Scientist: The target is a von Hippel-Lindau-like protein from Actiniaria, possibly a single domain: MENNDQDQEEQGMRSLHHHCVSPVRFQNRTGRNVNLIWIDYEGKQGMLVELQKEQDQNLNTYVTHPWLAEDSETKERLLLNFSEVFFPVEPEIVINDFRPRRAQAKRILVKITTPVHRLEKYCKQVILGLVDKENIKHLPLPPIIIKILLES

The starting design is a 65-residue minibinder: SEAERAAKKARLRELKRRLNKIFLELQKLWNANEETGKYEKEIEALQKEQRKTFDKHDAAYKALQ

The predicted pose of the binder on its target:
Amino acid sequence: MENNDQDQEEQGMRSLHHHCVSPVRFQNRTGRNVNLIWIDYEGKQGMLVELQKEQDQNLNTYVTHPWLAEDSETKERLLLNFSEVFFPVEPEIVINDFRPRRAQAKRILVKITTPVHRLEKYCKQVILGLVDKENIKHLPLPPIIIKILLES
Amino acid sequence: SEAERAAKKARLRELKRRLNKIFLELQKLWNANEETGKYEKEIEALQKEQRKTFDKHDAAYKALQ
């Protein structure tokens, strides 16, 4: 049973080619220092890109090249656009409105967040679906939680 | 043999090291080119080297499977 896990890893997640450049902007919104991890052509963790707290980083990567994120100190898995693995996509081509007019690849935004932030967002969505916003201040909750719910 | 297998793995590590180096240099050139437009030929040359190096890595990787 466990012997088949190696075959699945080789099929599932590795960089396959350099056919399509995918320009991204990684946005560190975790409040932590973050390691971005490129998954290489063998499906192994390859090059690291370090992001400090609140740092954004433009990076041109490639379609088929998977990325992970982790807390630099604790190695906790972090999320990229609310998923554990980011798979770059083919960019949209847009016409630049400024001169000279030319086609440009639109940069893809990738927000890095914590798993706790995903849970918080889900809980907020559930509460806001059950209680009208004008009644939120009447909930029997700590004031800091009321404030978080009203900040959407 | 063990020696041949070790030599193939060492070659694979070196090719991967070269690919990583090329990628980092491409990032620098893309950033500089975005501001100036002066580095298109250097970028194209380095992308050609990237593809050649990747083909060697891919062939070496598949040979070890």

Where does it sit?

Colleague: Its two helices lie across target strands bearing W38, M47, L59 and Y62, and loops bearing L16 to H18 and D40 to E42. All structures and binding outcomes here are computational estimates, with nothing measured. Each step is compared with the best design so far, the parent sequence.

Scientist: Is Q47L+F54I a gain-of-affinity change?

Colleague: No, predicted affinity falls sharply. Binder F54 rests against target L16, H17, H18 and Y41, whereas the smaller isoleucine reaches only H18, and the pose shifts. That may be the cost, though position 47 also loses its faint touch on target V21.

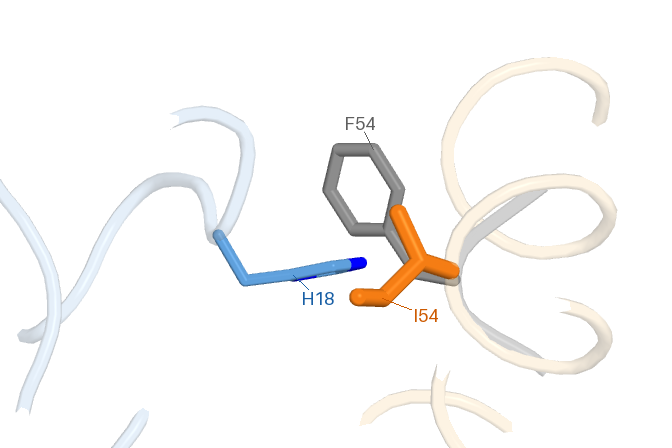
F54I beside target H18, with the old side chain gray, the new one orange and the target blue. These views use one predicted model apiece and draw its polar contacts as dashes; the text goes by what most predictions agree on, which may be fewer bonds.

Scientist: Does F23W+Q27R hurt binding?

Colleague: Yes, badly, in the prediction. Binder F23 sits against target M47 and Y62, and Q27 hydrogen-bonds to the target's N60 backbone. Tryptophan trades Y62 for neighbors including W38 and W67, while arginine turns to target V49, E50 and Q57. The bulkier pair seems to displace the binder.

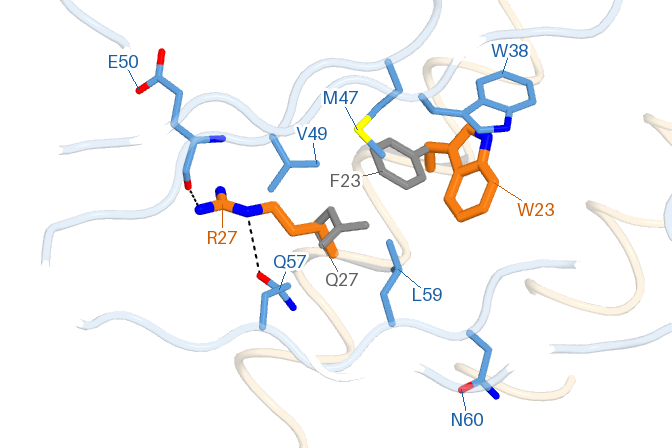
F23W+Q27R among target W38, M47, V49, E50 and Q57.

Scientist: How would binding shift with Q27M+Q47P?

Colleague: It would likely weaken greatly, and no reliable pose emerges. Methionine cannot replace Q27's hydrogen bond to target N60, and proline may disrupt the second helix.

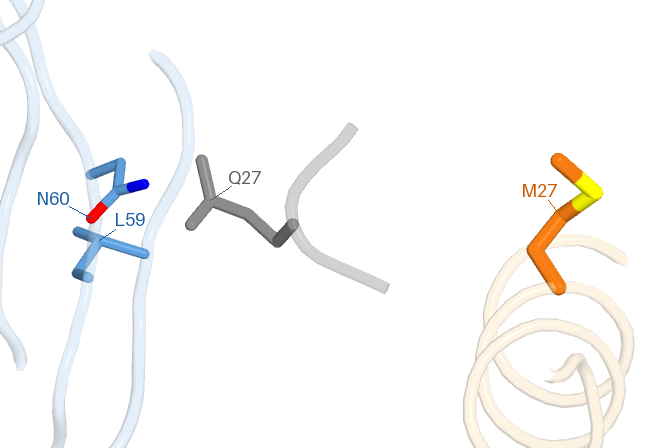
Q27M laid onto the earlier pose, near target L59 and N60.

Scientist: Does L12K+Q50E tend to improve or spoil binding?

Colleague: It is predicted to improve it. Lysine keeps the leucine's contact with target E42 and adds a salt bridge. Glutamate keeps the glutamine's contact with target H18 and hydrogen bond to Y62, and now nestles against that tyrosine. Binder N20 also engages target W38 and D40. Either substitution could be responsible, and both enter the parent sequence.

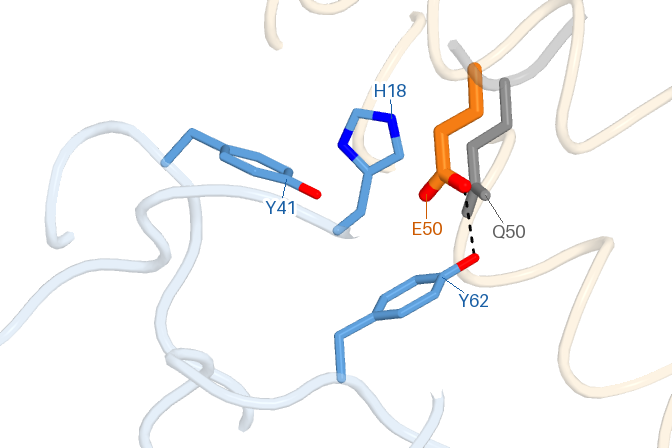
Q50E with target H18, Y41 and Y62.

Scientist: Does W30I+R51E raise affinity?

Colleague: No, computed affinity drops steeply. Binder W30 spans target N60 and Y62, but isoleucine reaches only N60. Position 51 trades packing against target H18 for a hydrogen bond. Losing the broad ring is a plausible cause.

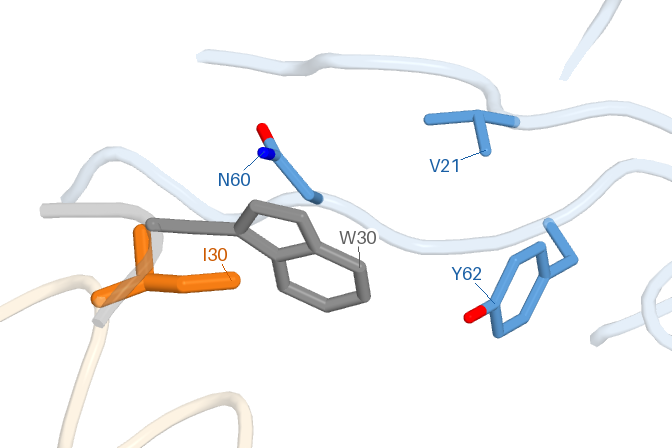
W30I near target V21, N60 and Y62.

Scientist: Is E34D+F54R harmful?

Colleague: No, predicted binding is essentially unchanged. Aspartate loses E34's hydrogen bond to target N58 and salt bridge to R107, and arginine retains only H18 of F54's partners. New contacts from binder K16 and N20 to target Y41 may compensate.

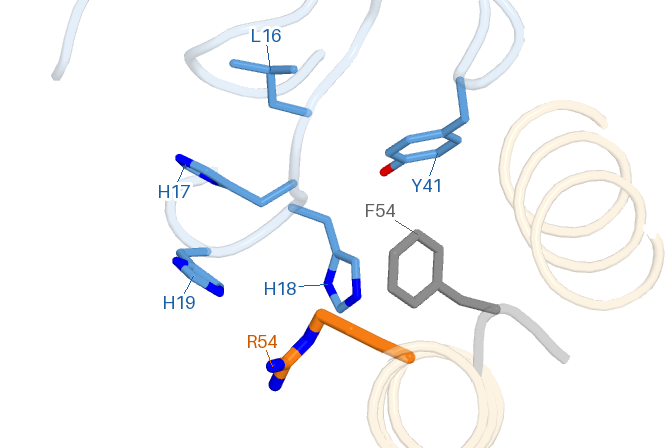
F54R by target L16, H17, H18 and Y41.

Scientist: What would E34K+F54Y do?

Colleague: Modelled binding would probably not shift. Tyrosine preserves the ring's contacts and adds a hydrogen bond to the target's L16 backbone. Lysine gives up target N58 and R107, again suggesting that E34's links are dispensable.

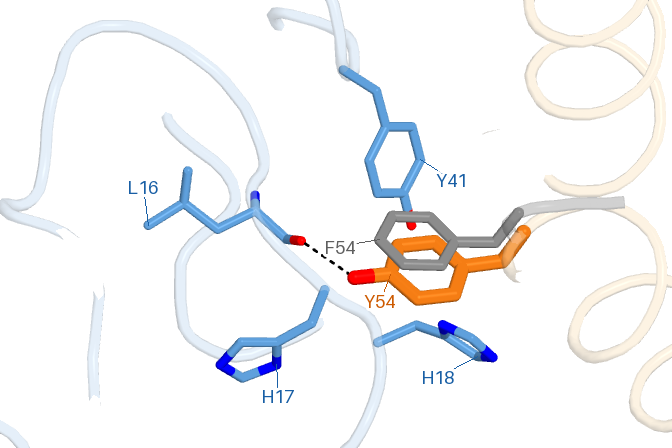
F54Y against target L16, H17, H18 and Y41.

Scientist: Does N20Y+F23M improve or spoil things?

Colleague: It spoils predicted binding severely. Tyrosine keeps N20's contacts with target W38 and D40 and adds G46. Binder F23 lies among target W38, M47, T61, Y62 and W67, while methionine touches only W38, so this largely aromatic patch probably needs a ring.

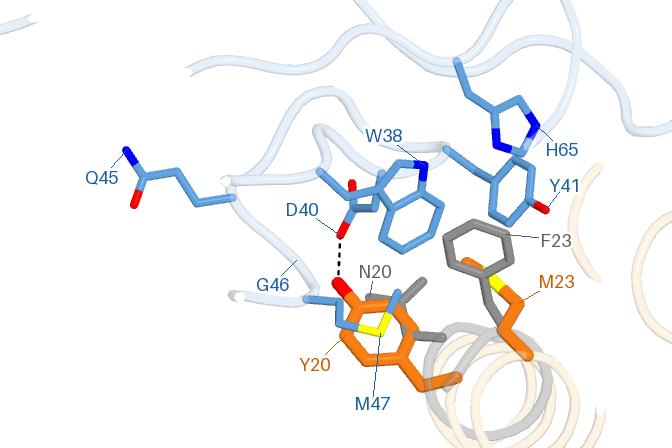
F23M+N20Y near target W38, D40, G46 and M47.

Scientist: Is there an affinity gain from K12R+R51W?

Colleague: No, predicted affinity holds level. Arginine makes the same salt bridge to target E42 as lysine. Tryptophan stays against target H18, adding a hydrogen bond without evident benefit.

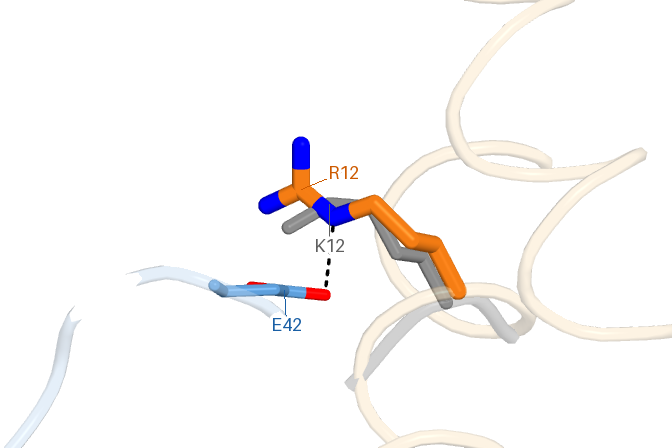
K12R beside target E42.

Scientist: Does N20Y+E50Q hurt?

Colleague: No, computed binding stays about the same. Tyrosine again adds target G46, and glutamine keeps target H18 and Y62, although binder F23 loses some packing. Since N20Y is tolerated here, F23M is the likelier cause of the earlier drop.

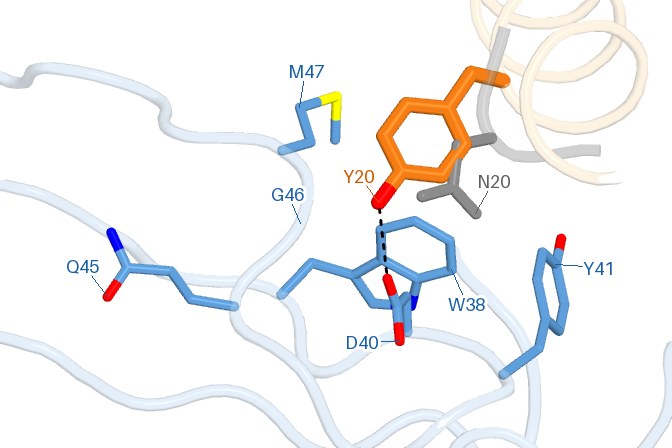
N20Y with target W38, D40 and G46.

Scientist: How would binding respond to L26F+E34R?

Colleague: It would likely weaken drastically, with no trustworthy pose. Binder L26 only grazes target Y62, and a ring might crowd that spot. Arginine could repel E34's partner, target R107, but lysine's tolerance there argues against charge alone.

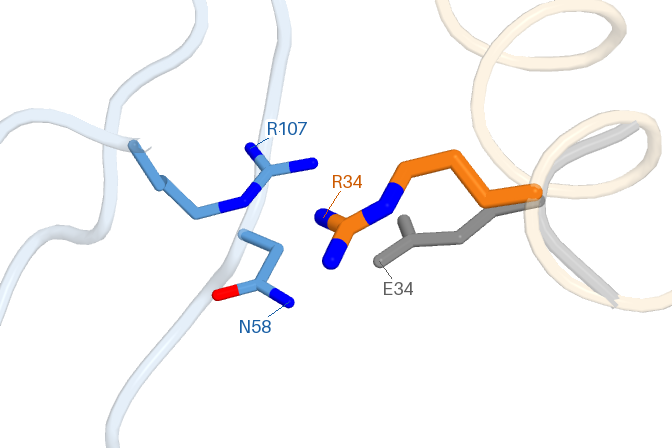
E34R laid onto the earlier pose, near target N58 and R107.

Scientist: Does Q27N+F54W tend to help or harm?

Colleague: Neither, by the prediction. The shorter asparagine keeps target M47 but loses L59 and the N60 backbone bond. Tryptophan covers target L16 to H18 but leaves Y41, and the pose shifts. Opposing effects could be cancelling.

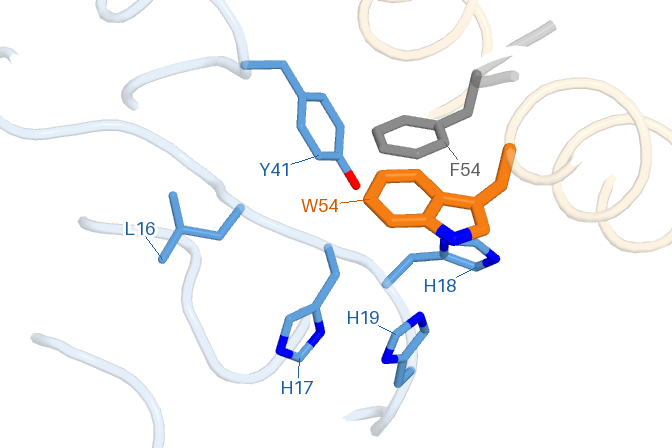
F54W near target L16, H17, H18 and Y41.

Scientist: Does Q47N+F54L gain affinity?

Colleague: No, predicted affinity falls heavily, and the pose becomes uncertain. Binder Q47 hydrogen-bonds to target Y62 in the parent sequence, and asparagine may fall short. Leucine also lacks F54's flat face for the target's histidine loop.

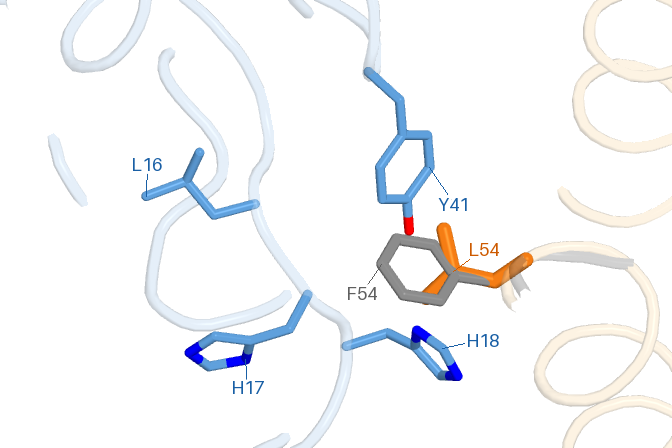
F54L laid onto the earlier pose, by target L16, H17, H18 and Y41.

Scientist: Does L24I+E50K impair binding?

Colleague: Yes, predicted binding suffers. Isoleucine loses L24's contact with target M47. Lysine still meets target H18 and Y62, but binder W30 slips off Y62. Either lost packing or the reversed charge could matter.

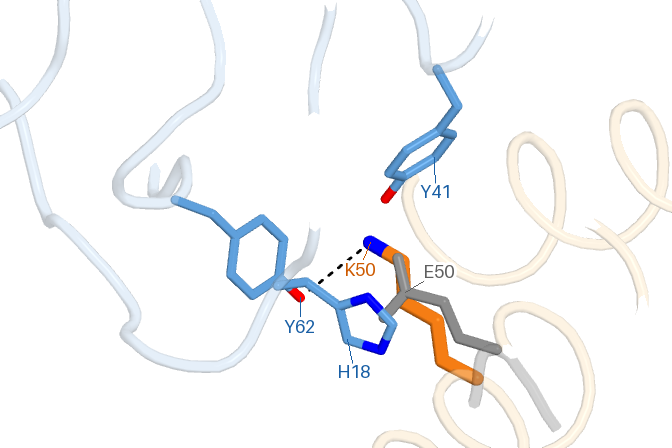
E50K with target H18, Y41 and Y62.

Scientist: Which way would L24W+F54Q move binding?

Colleague: It is expected to weaken. Tryptophan keeps L24's contact with target M47, while glutamine holds target H17 and H18 but releases L16 and Y41. Thinner coverage may contribute, though arginine covers less and is tolerated.

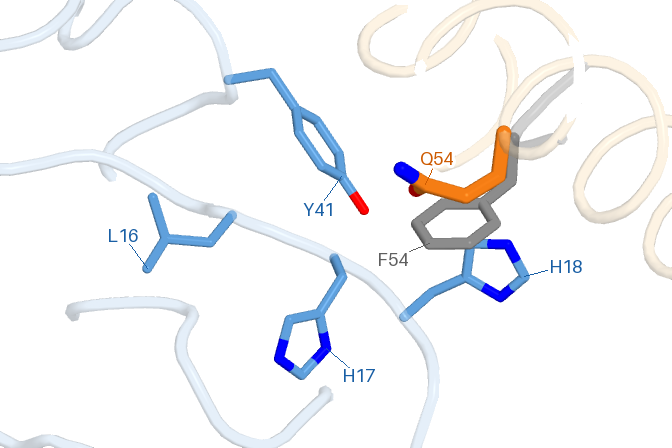
F54Q near target L16, H17, H18 and Y41.

Scientist: Does L26Q+R51K improve or spoil binding?

Colleague: It tends to spoil it in the model. Glutamine turns a glancing contact with target Y62 into a hydrogen bond, while lysine loosens R51's hold on target H18. Binder K12 and K16 lose their salt bridges to target E42 and D40, but that also happens in neutral steps, so the cause is unclear.

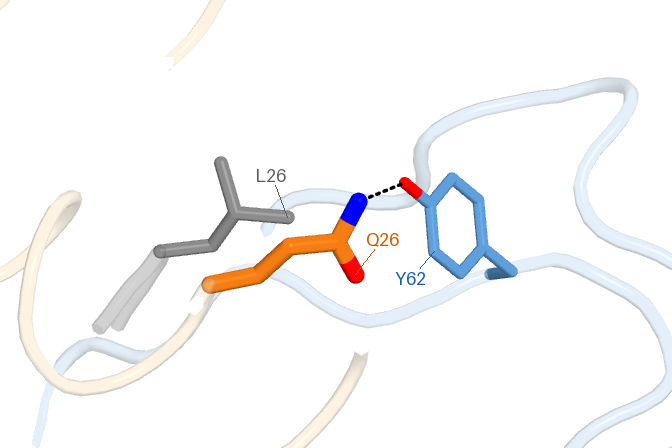
L26Q beside target Y62.

Scientist: Is L19Y+E50W an affinity gain?

Colleague: No, predicted affinity is far lower, with no dependable pose. Binder L19 lies against target Y41, and E50 against target H18 and Y62. Larger rings may not fit these places.

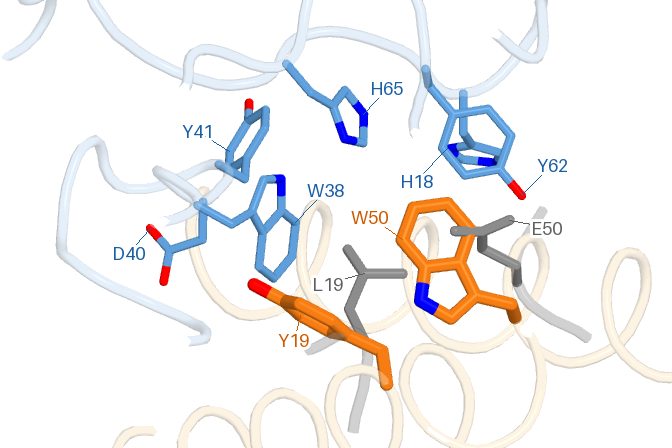
L19Y+E50W near target H18, Y41 and Y62.

Scientist: Does F54W+D58Q hurt binding?

Colleague: No, it is predicted to help, and both substitutions are kept. Tryptophan again covers target L16 to H18 and leaves Y41. The pose shifts, with binder K12 moving from target E42 to E10. Position 58 makes no stable contact before or after, so contacts don't fully explain the gain. The difference from Q27N+F54W could reflect keeping Q27, removing D58's charge, or both.

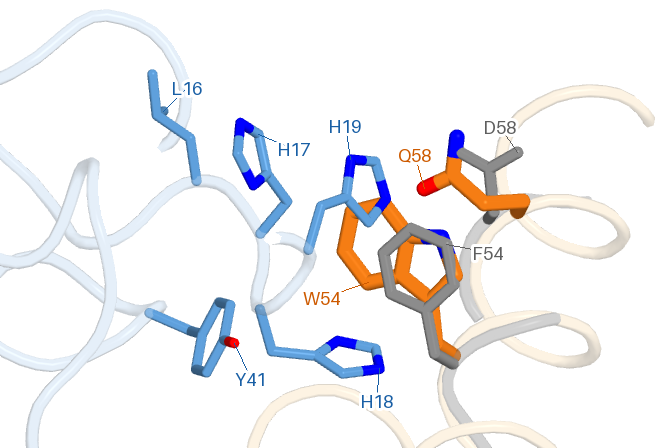
F54W+D58Q, with target L16, H17, H18 and Y41.

Scientist: Which design comes out best overall?

Colleague: The one carrying L12K+Q50E+F54W+D58Q, with a confidently modelled interface and far better predicted binding than the start: SEAERAAKKARKRELKRRLNKIFLELQKLWNANEETGKYEKEIEALQKEERKTWDKHQAAYKALQ

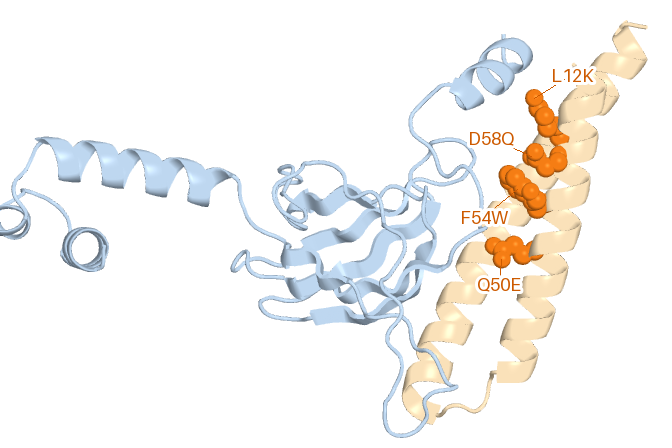
The final complex, with the target pale blue, the binder pale orange and the changed side chains as orange spheres.

Scientist: What does this target want from a binder?

Colleague: The predictions favor a core of binder F23 against the target's W38, Y62 and W67, W30 across target N60 and Y62, and L19 and L24 against target Y41 and M47. Binder Q27 supplies a hydrogen bond to the target's N60 backbone, N20 to target D40, and E50, or a glutamine, to target Y62. Position 54 does best with an aromatic ring on the target's histidine loop, though arginine is tolerated, and a positive side chain at 12 suits the target's acidic residues. Binder position 34 seems more forgiving.

Because the substitutions come in pairs, individual blame is tentative. Still, the predictions argue against replacing the rings at binder positions 23, 30 and 54 with aliphatic side chains, enlarging the residues at 19, 23, 26, 27 and 50, or putting proline in a helix.